# Design review: a minibinder against a gammaproteobacterial response regulator

The starting design was a 72-residue, three-helix minibinder that laid its N-terminal loop and first two helices against a helical surface of the target, a response regulator from Gammaproteobacteria.

Starting binder: QPFSFVDFKEELLDETDSVELLTILVDVFNESKDRAIENGQPVEGIDSLIEKAEEKIEAIEEEEEEEEEEDD

Target: MTKTPKRLRTDQILIKLLHDHSKVPFSNTSIRDRYLLALSEAERPDPSQLRKHIYKELLRLESANVIERYAGTTGRGCKFIFRSEHDDVSLEGKPSPFEMESERSESSMDVETQRALKDELSNRKVELVASIGEAEEYQRLNNKYPALRSVVKTQYFESRERSTKLLGQLRAVESILISIGSPT

Predicted complex (target, then binder):
């Protein structure tokens, strides 16, 4: 078993839409209408142009035996169906030609940056836990040893203030992670 | 004059609308409860904070489920 499935680079939006139709026949037109909904209004090409693009991709999939024509249909109204056994071909997503580069770059943020943001979140969580524990210890010492009150009072309130700041920082980092589609 | 950390913990809880951050606060409040038990101190205030945090988590998760199930 040394054979690796052939990789076919295919429009990533199209792959998702075809996966949703894995057991039913579909037409170029029905896939086009769903594809338009996956694009923002600024990204949407002319429907005829999009239909040509999708048809070209469907022909590539047919040539690779991933899909086949349904019930002998031909021409502009033909339908395709996903073959149930196509394990000799693996579909690899490629960017849509219609997505704006800046939006694709933003929505597909560098993996290293996403990891770094999650590390920032984790570090702030640890710091928050520590800061709250510190304030609790100052409270305990203040109550147990009245002679220490003047010494620990400022540190106690500084620890409370630090806890509030850390929570705000956690909220900010989490908000960014949600915005780029990488929830924790 | 006593330092009341219960009021501050409630402030943190009220300003937090993230399930993950609320879960962290629950962990911290449980540690505070453990210390109170060790010191023979009452835990009713801390238990109330934990319950409030868990109710807030449940409310947020319920609201998110409703948004995912919205009709077309």
């Amino acid at each position: 078993m040394t054979k690796t499935p052939k990789r076919l680079r295919t429009d990533q939006i199209l792959i998702k839409l075809l996966h949703d139709h894995s057991k039913v026949p579909f037409s170029n037109t029905s896939i086009r209408d769903r594809y338009l909904l996956a694009l923002s209004e600024a990204e949407r090409p002319d429907p005829s142009q999009l239909r040509k693009h999708i048809y070209k991709e469907l022909l590539r999939l047919e040539s690779a035996n991933v899909i086949e024509r349904y019930a002998g249909t031909t021409g502009r109204g033909c339908k395709f169906i996903f073959r149930s056994e196509h394990d000799d071909v693996s579909l690899e997503g490629k960017p849509s030609p219609f997505e704006m580069e800046s939006e694709r770059s933003e929505s597909s943020m560098d993996v290293e940056t996403q990891r770094a943001l999650k590390d920032e979140l984790s570090n702030r969580k640890v710091e928050l836990v520590a800061s709250i524990g510190e304030a609790e210890e100052y409270q305990r010492l203040n109550n147990k040893y009245p002679a220490l009150r003047s010494v620990v009072k400022t540190q106690y309130f500084e620890s409370r203030e630090r806890s509030t700041k850390l929570l705000g920082q956690l909220r900010a980092v989490e908000s960014i992670l949600i915005s780029i589609g990488s929830p924790t | 004059q006593p330092f009341s950390f219960v009021d501050f913990k409630e402030e943190l809880l009220d300003e937090t609308d993230s399930v993950e951050l609320l879960t962290i606060l629950v962990d911290v409040f449980n540690e505070s409860k453990d210390r109170a038990i060790e010191n023979g101190q009452p835990v009713e205030g801390i238990d109330s904070l934990i319950e409030k945090a868990e109710e807030k988590i449940e409310a947020i998760e319920e609201e998110e489920e409703e948004e995912e199930e919205e009709d077309d």

All structures and outcomes here were computed, so experiments might show something different.

In the binder's opening loop, Phe3 lay among the target's Gln139, Asn142, Lys153, Tyr156 and Phe157, while Phe5 covered a neighbouring patch around Ile132 and Ala135. The binder's Phe8, Leu12, Leu21, Ile24 and Val28 continued this nonpolar face along the helices. Its Lys9, Ser32 and Arg35 converged on the target's Glu136. Near the turn between the helices, the binder's Glu15 backbone hydrogen-bonded to target Arg171, Ser18 hydrogen-bonded to target Glu174, and Glu20 formed a salt bridge with target Lys125.

Each step altered the best binder so far, called the template, and was compared with it. Residues numbered above 72 always belong to the target.

## 1. Position 1

Tyrosine in place of Gln1 appeared to have no effect on predicted binding. The glutamine had only brushed the target's Asn142 and Arg149, and the tyrosine just grazed Arg149, so the ring apparently found little surface to cover. The binder shifted and its Glu15 gained a salt bridge to target Arg171, without net benefit. The starting design remained the template.

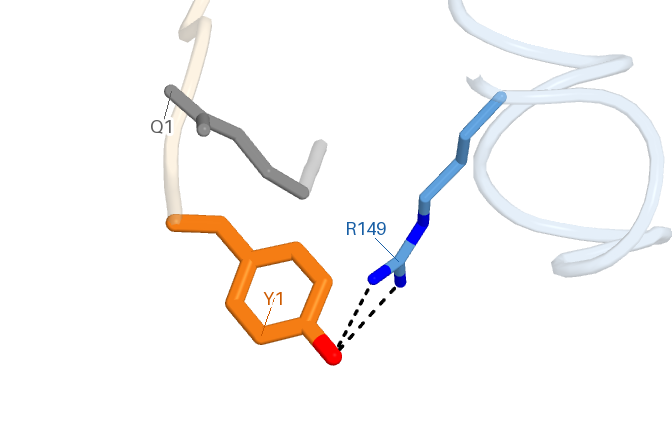
Tyrosine (orange) in place of Gln1 (gray), with the target's Arg149 in blue. Each close-up shows one of several predicted models, with close polar atoms joined by dashes; the discussion ignores those that don't recur across predictions.

## 2. Position 18

My read on isoleucine in place of Ser18 was a large loss in predicted affinity. The serine had hydrogen-bonded to target Glu174 from the loop between the first two helices. The variant could not be placed reliably on the target, but a plausible cause was that a bulky, branched hydrocarbon cannot donate that bond. The substitution was dropped.

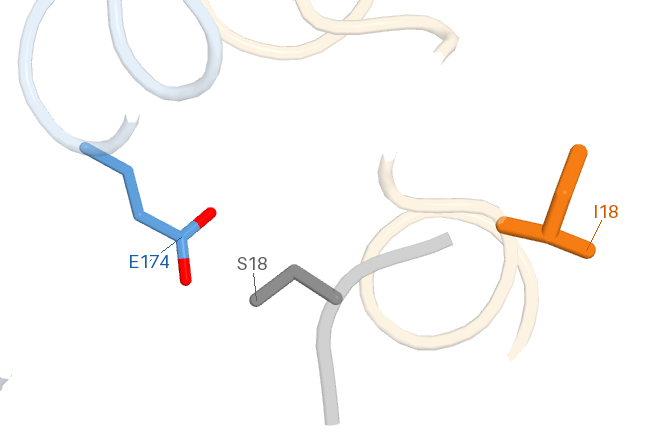
Isoleucine in place of Ser18, laid onto the earlier pose beside target Glu174.

## 3. Position 25

With tyrosine in place of Leu25, predicted affinity was essentially unaltered. The leucine, on the second helix, had scarcely reached target Ile132, whereas the tyrosine rested against Leu167. The binder settled differently, adding packing elsewhere but losing the bond from its Glu15 backbone to target Arg171. Gains and losses may have cancelled, and the template stayed as it was.

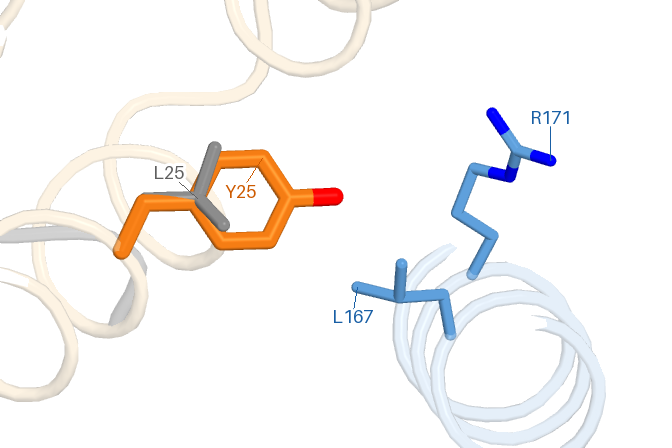
Tyrosine in place of Leu25, with target Leu167 and Arg171.

## 4. Positions 12, 21 and 24

The complex with proline in place of Leu12, arginine in place of Leu21 and valine in place of Ile24 was predicted to be looser than the template's. Leu12 had covered target Ile132 and Leu167, Leu21 had met Leu170, and Ile24 had leaned on Lys125. No dependable pose emerged for the variant. Proline tends to break helices, and arginine would bring charge to a nonpolar contact, but neither effect was isolated. None of the three was kept.

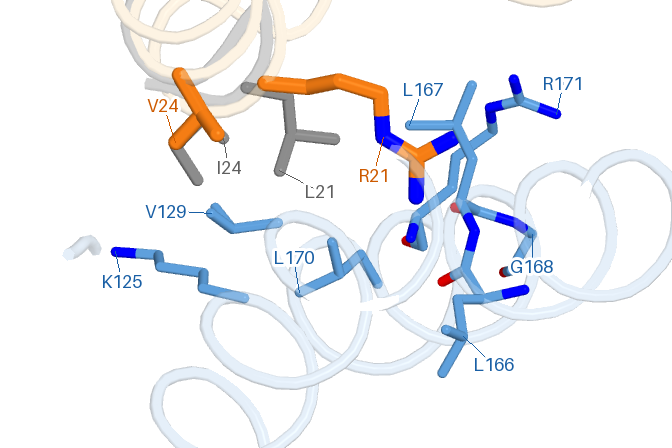
Valine in place of Ile24 and arginine in place of Leu21, laid onto the earlier pose near target Lys125, Leu167, Leu170 and Arg171.

## 5. Position 15

Once glutamine was introduced in place of Glu15, the design became a tighter binder in the model. This first-helix residue kept its backbone hydrogen bond to target Arg171 and now also packed against Leu167. A neutral amide probably sat more comfortably beside that leucine than a carboxylate had. Although the binder's Phe5 lost contact with target Ile132 and Arg160, the variant became the template.

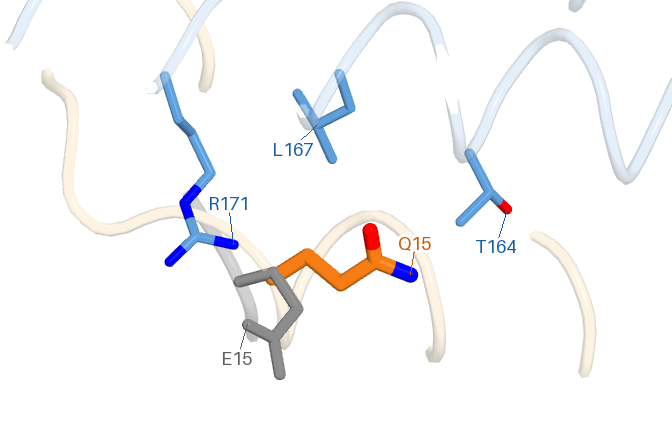
Glutamine in place of Glu15, with target Thr164, Leu167 and Arg171.

## 6. Positions 18, 39 and 64

The variant with alanine in place of Ser18, lysine in place of Asn39 and valine in place of Glu64 was expected to bind more weakly than the template. Its position on the target was uncertain. Beforehand, Asn39 had only skimmed target Arg140 and Glu64 had no lasting partner. That made removal of the Ser18 hydroxyl, which had bonded to target Glu174, the likeliest cause, though an unproven one. The variant was set aside.

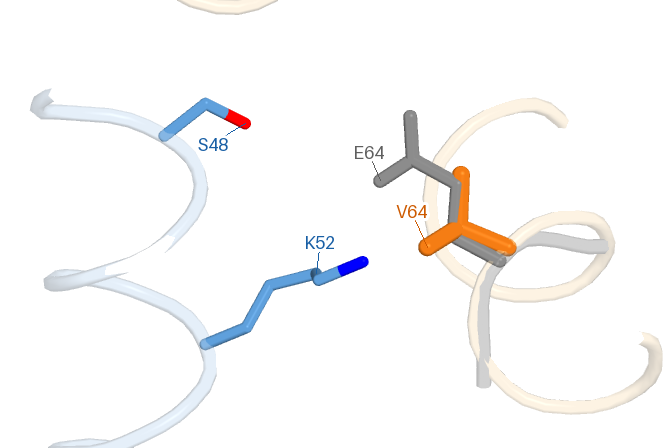
Valine in place of Glu64, laid onto the earlier pose with the target's Ser48 and Lys52.

## 7. Positions 3, 24 and 28

Isoleucine in place of Phe3, threonine in place of Ile24 and alanine in place of Val28 appeared to improve predicted binding greatly. In a shifted pose, Ile3 gave up target Phe157, kept Asn142 and Tyr156, and added packing against Gln139 and backbone hydrogen bonds to Gln139 and Asn143. On the second helix, Thr24 still met target Lys125, while Ala28 reached Val129 as well as Ile132.

All three side chains were smaller, which may have let the binder seat itself better, but the credit could not be divided. All were carried forward.

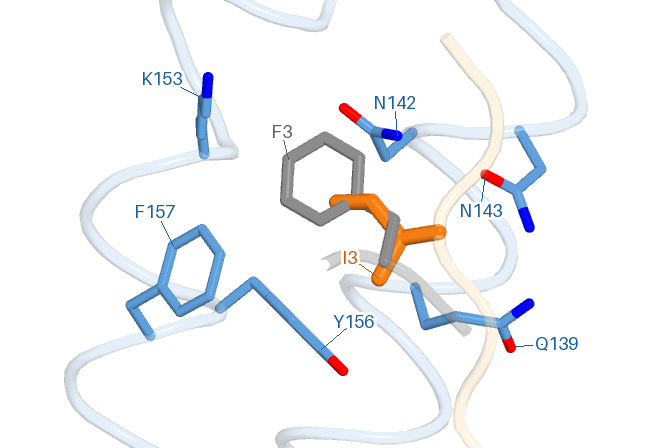
Isoleucine in place of Phe3, with target residues including Gln139, Asn142, Asn143 and Tyr156.

## 8. Position 37

I read the prediction for tyrosine in place of Ile37 as probably no real difference in affinity. Neither side chain engaged the target consistently from this second-helix position. Contacts changed elsewhere: the binder's Ser4 gained a backbone hydrogen bond to target Gln139, while Phe5 and Ala28 lost some packing. The template was retained.

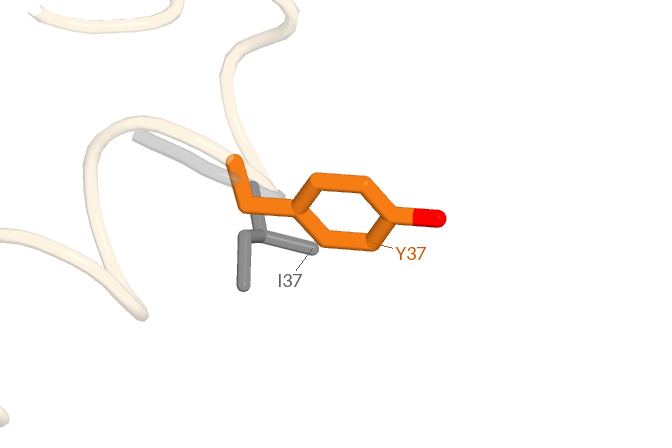
Tyrosine in place of Ile37, with no target residue near enough to be drawn.

## 9. Positions 3, 28 and 58

With leucine in place of Ile3, leucine in place of Ala28 and valine in place of Glu58, computed affinity was severely compromised. Leu3 reached target Lys153 and Phe157, as the original phenylalanine had, but lost the backbone bond to Asn143 and the packing against Gln139. Leu28 met the same target residues as alanine, Val129 and Ile132, though its bulk may have displaced the helix.

The pose moved, and on the third helix Val58 met the target's Leu59 while Glu54 engaged the target's Tyr55 and Arg69. These additions evidently did not compensate, and the substitutions were discarded.

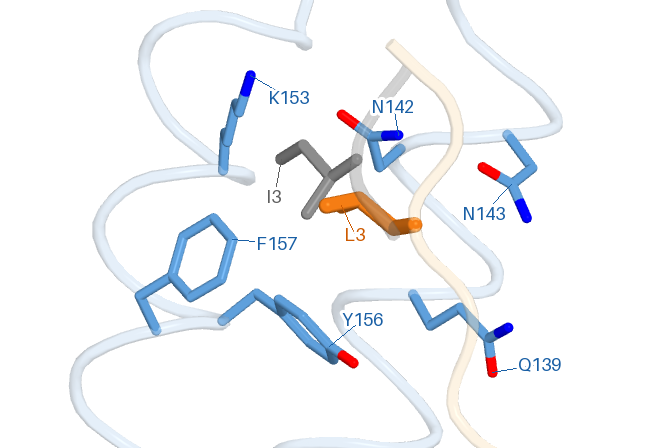
Leucine in place of Ile3, with target residues including Gln139, Asn143, Lys153 and Phe157.

## 10. Positions 3, 12 and 23

The modelled complex with serine in place of Ile3, methionine in place of Leu12 and glutamate in place of Thr23 was about as tight as the template's. As the binder moved, Ser3 traded the isoleucine's contacts for hydrogen bonding to target Arg160. Met12, still nonpolar, preserved the packing against target Ile132 and Leu167 and added Ser163. Position 23 lost touch with the target's Thr29, and Lys9 lost its salt bridge to target Glu136. The exchanges seemed to balance, and the template stood.

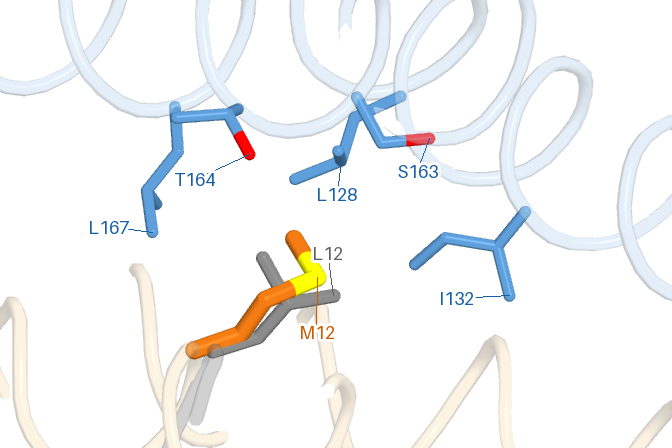
Methionine in place of Leu12, with target residues including Ile132, Ser163 and Leu167.

## 11. Position 54

Once tyrosine was put in place of Glu54, the binder was predicted to be neither tighter nor weaker. The glutamate had touched target Gly77, whereas the tyrosine found no regular partner in the altered pose. This suggested that the third-helix contact had contributed little. The substitution was not adopted.

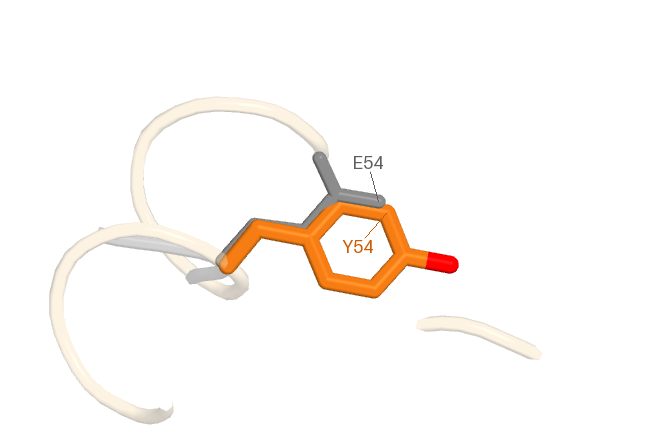
Tyrosine in place of Glu54, with no target residue within drawing distance.

## 12. Position 18

The variant with asparagine in place of Ser18 was expected to show weaker binding than the template. Asparagine lay against target Glu174 but did not reproduce the serine's hydrogen bond, and new packing between the binder's Leu21 and Glu174 did not make up for it. Together with the isoleucine and alanine variants, this suggested a need for a short, well-aimed hydroxyl. Ser18 stayed.

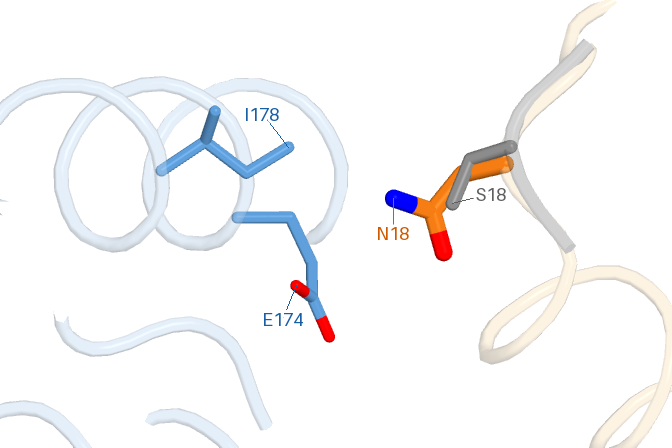
Asparagine in place of Ser18, with target Glu174 and Ile178.

## 13. Positions 5, 6 and 39

Asparagine in place of Phe5, proline in place of Val6 and tyrosine in place of Asn39 appeared to improve modelled binding. Asn5 abandoned the phenylalanine's broad patch, but the binder's Phe8 took over part of it at target Ile132 and Ala135, leaving Ser163 to Leu12. Pro6 came only lightly against target Gln139, where valine had made no stable contact, and may have stiffened the loop.

On the second helix, Tyr39 rested on target Arg140, which the asparagine had not held, and aromatic rings often pair well with arginine. No substitution was tested alone, and all three entered the template.

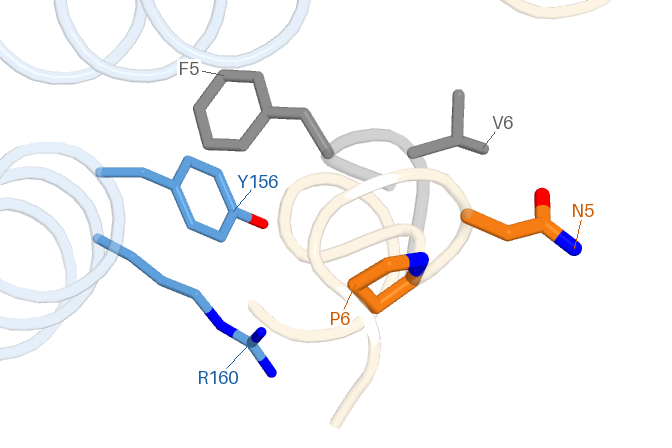
Asparagine in place of Phe5 and proline in place of Val6, with target Tyr156 and Arg160.

## 14. Positions 15, 21 and 48

My read on alanine in place of Gln15, glutamine in place of Leu21 and arginine in place of the binder's Ser48 was a steep fall in predicted affinity. Ala15 lost the backbone bond to target Arg171 and hardly reached Leu167. Gln21 stayed against target Leu167 and Arg171 but let go of Leu170, while position 48 remained out of steady contact.

In the shifted pose, Leu12 also parted from target Leu167, although Glu62 gained a salt bridge to target Arg76. Erosion of the leucine cluster was a plausible cause, and the template was kept.

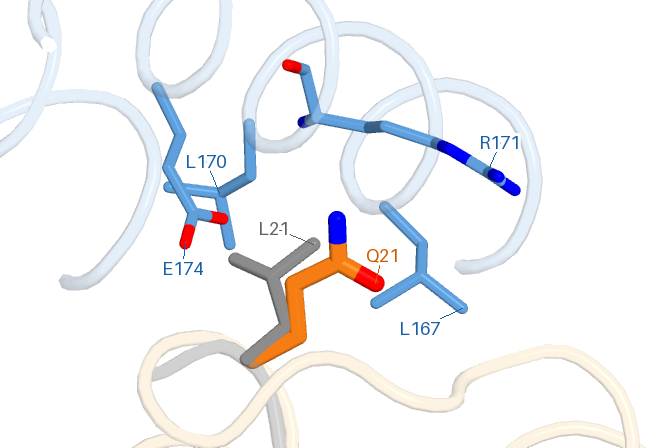
Glutamine in place of Leu21, with target Leu167, Leu170, Arg171 and Glu174.

## 15. Positions 2, 15 and 71

With glutamate in place of Pro2, alanine in place of Gln15 and asparagine in place of Asp71, predicted affinity was about unaltered. The pose moved, Glu2 just brushed target Phe157, and position 71 stayed unengaged. Ala15 lost the packing against target Leu167 but this time kept the backbone bond to Arg171.

Tolerance of alanine here pointed to Gln21 as the likelier problem in step 14. It also hinted that step 5 owed more to removing a charge than to adding packing. The template did not change.

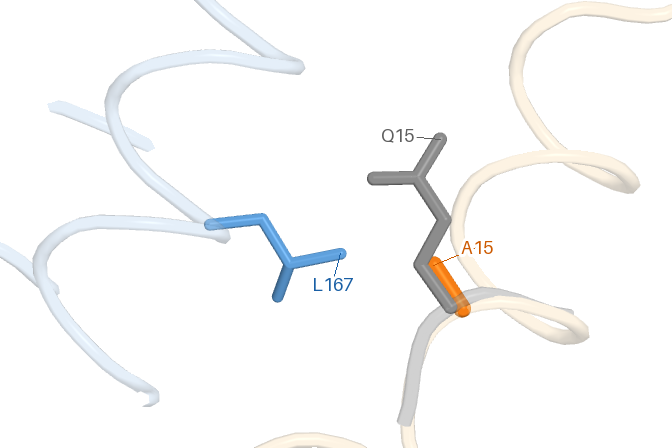
Alanine in place of Gln15, with target Leu167.

## 16. Position 11

The complex with tryptophan in place of Glu11 was computed to be looser than the template's. The first-helix glutamate had formed a salt bridge with target Arg160, whereas the indole lay against Thr164. The binder shifted and Phe8 slipped off target Ile132 and Ala135 toward Ser163, reversing its move in step 13. Both the lost charge pair and the disturbed packing may have mattered. Glu11 was retained.

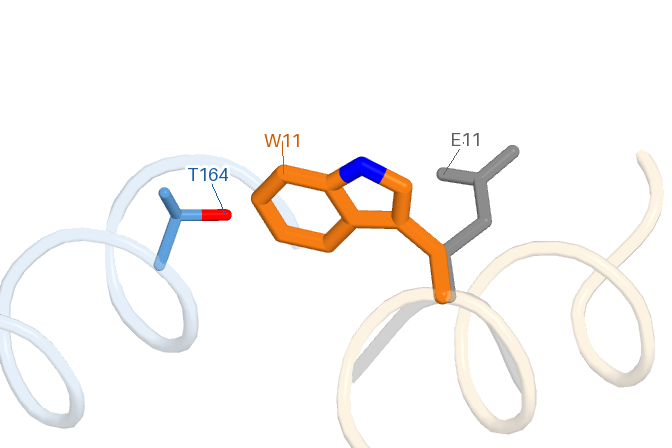
Tryptophan in place of Glu11, with target Thr164.

## 17. Positions 21, 65 and 66

Once glutamate was introduced in place of Leu21, with alanine in place of both Glu65 and Glu66, the design became a much weaker binder in the prediction. Glu21 formed a salt bridge with target Arg171 but gave up Leu167 and Leu170. As the pose changed, Gln15 also lost its hold on target Leu167 and Arg171. Positions 65 and 66 had no persistent contact before or after, so placing a charge in the leucine cluster was the most likely cause. The variant was rejected.

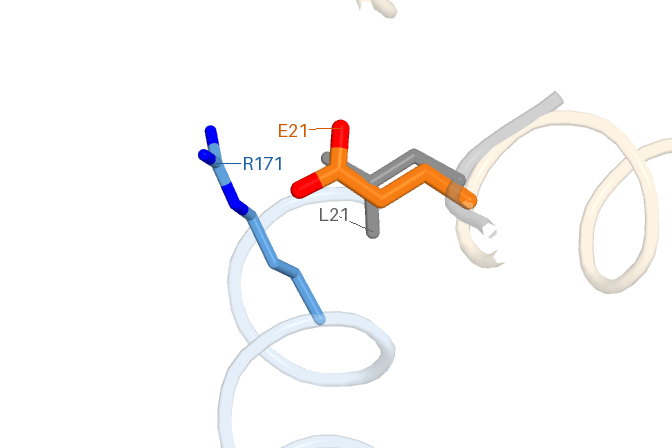
Glutamate in place of Leu21, with target Arg171.

## The resulting design and what the target wanted

The best design was the template from step 13, which carried Ile3, Asn5, Pro6, Gln15, Thr24, Ala28 and Tyr39. Its interface was modelled with confidence, and it was predicted to bind far better than the starting design.

Final binder: QPISNPDFKEELLDQTDSVELLTTLVDAFNESKDRAIEYGQPVEGIDSLIEKAEEKIEAIEEEEEEEEEEDD

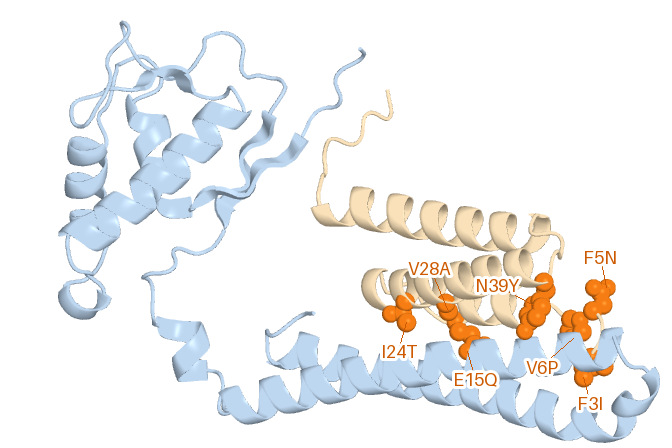
The whole final complex, with the target in pale blue, the binder in pale orange and the side chains that differ from the start as orange spheres.

The predictions favored a nonpolar core, with the binder's Phe8, Leu12 and Leu21 covering the target's Ile132, Ala135, Tyr156, Leu167 and Leu170. Methionine was tolerated at position 12. Every variant with a polar or charged residue at position 21 fared worse, though each carried other substitutions.

Around that core, they favored serine at position 18 for target Glu174, glutamate at 11 for Arg160, and a neutral residue at 15 whose backbone could reach Arg171. The binder's Lys9, Ser32 and Arg35 around target Glu136, and its Glu20 against Lys125, were present at start and finish but were never varied, nor was Phe8. Smaller side chains at 3, 24 and 28 were favored as a group, as was Tyr39 together with Asn5 and Pro6.

The predictions gave no reward for tyrosine at 1, 25, 37 or 54. They argued against replacing Ser18 or putting tryptophan at 11 and, less directly, against proline at 12, a bulky residue at 28, and trading the nonpolar packing of Leu21 for a salt bridge.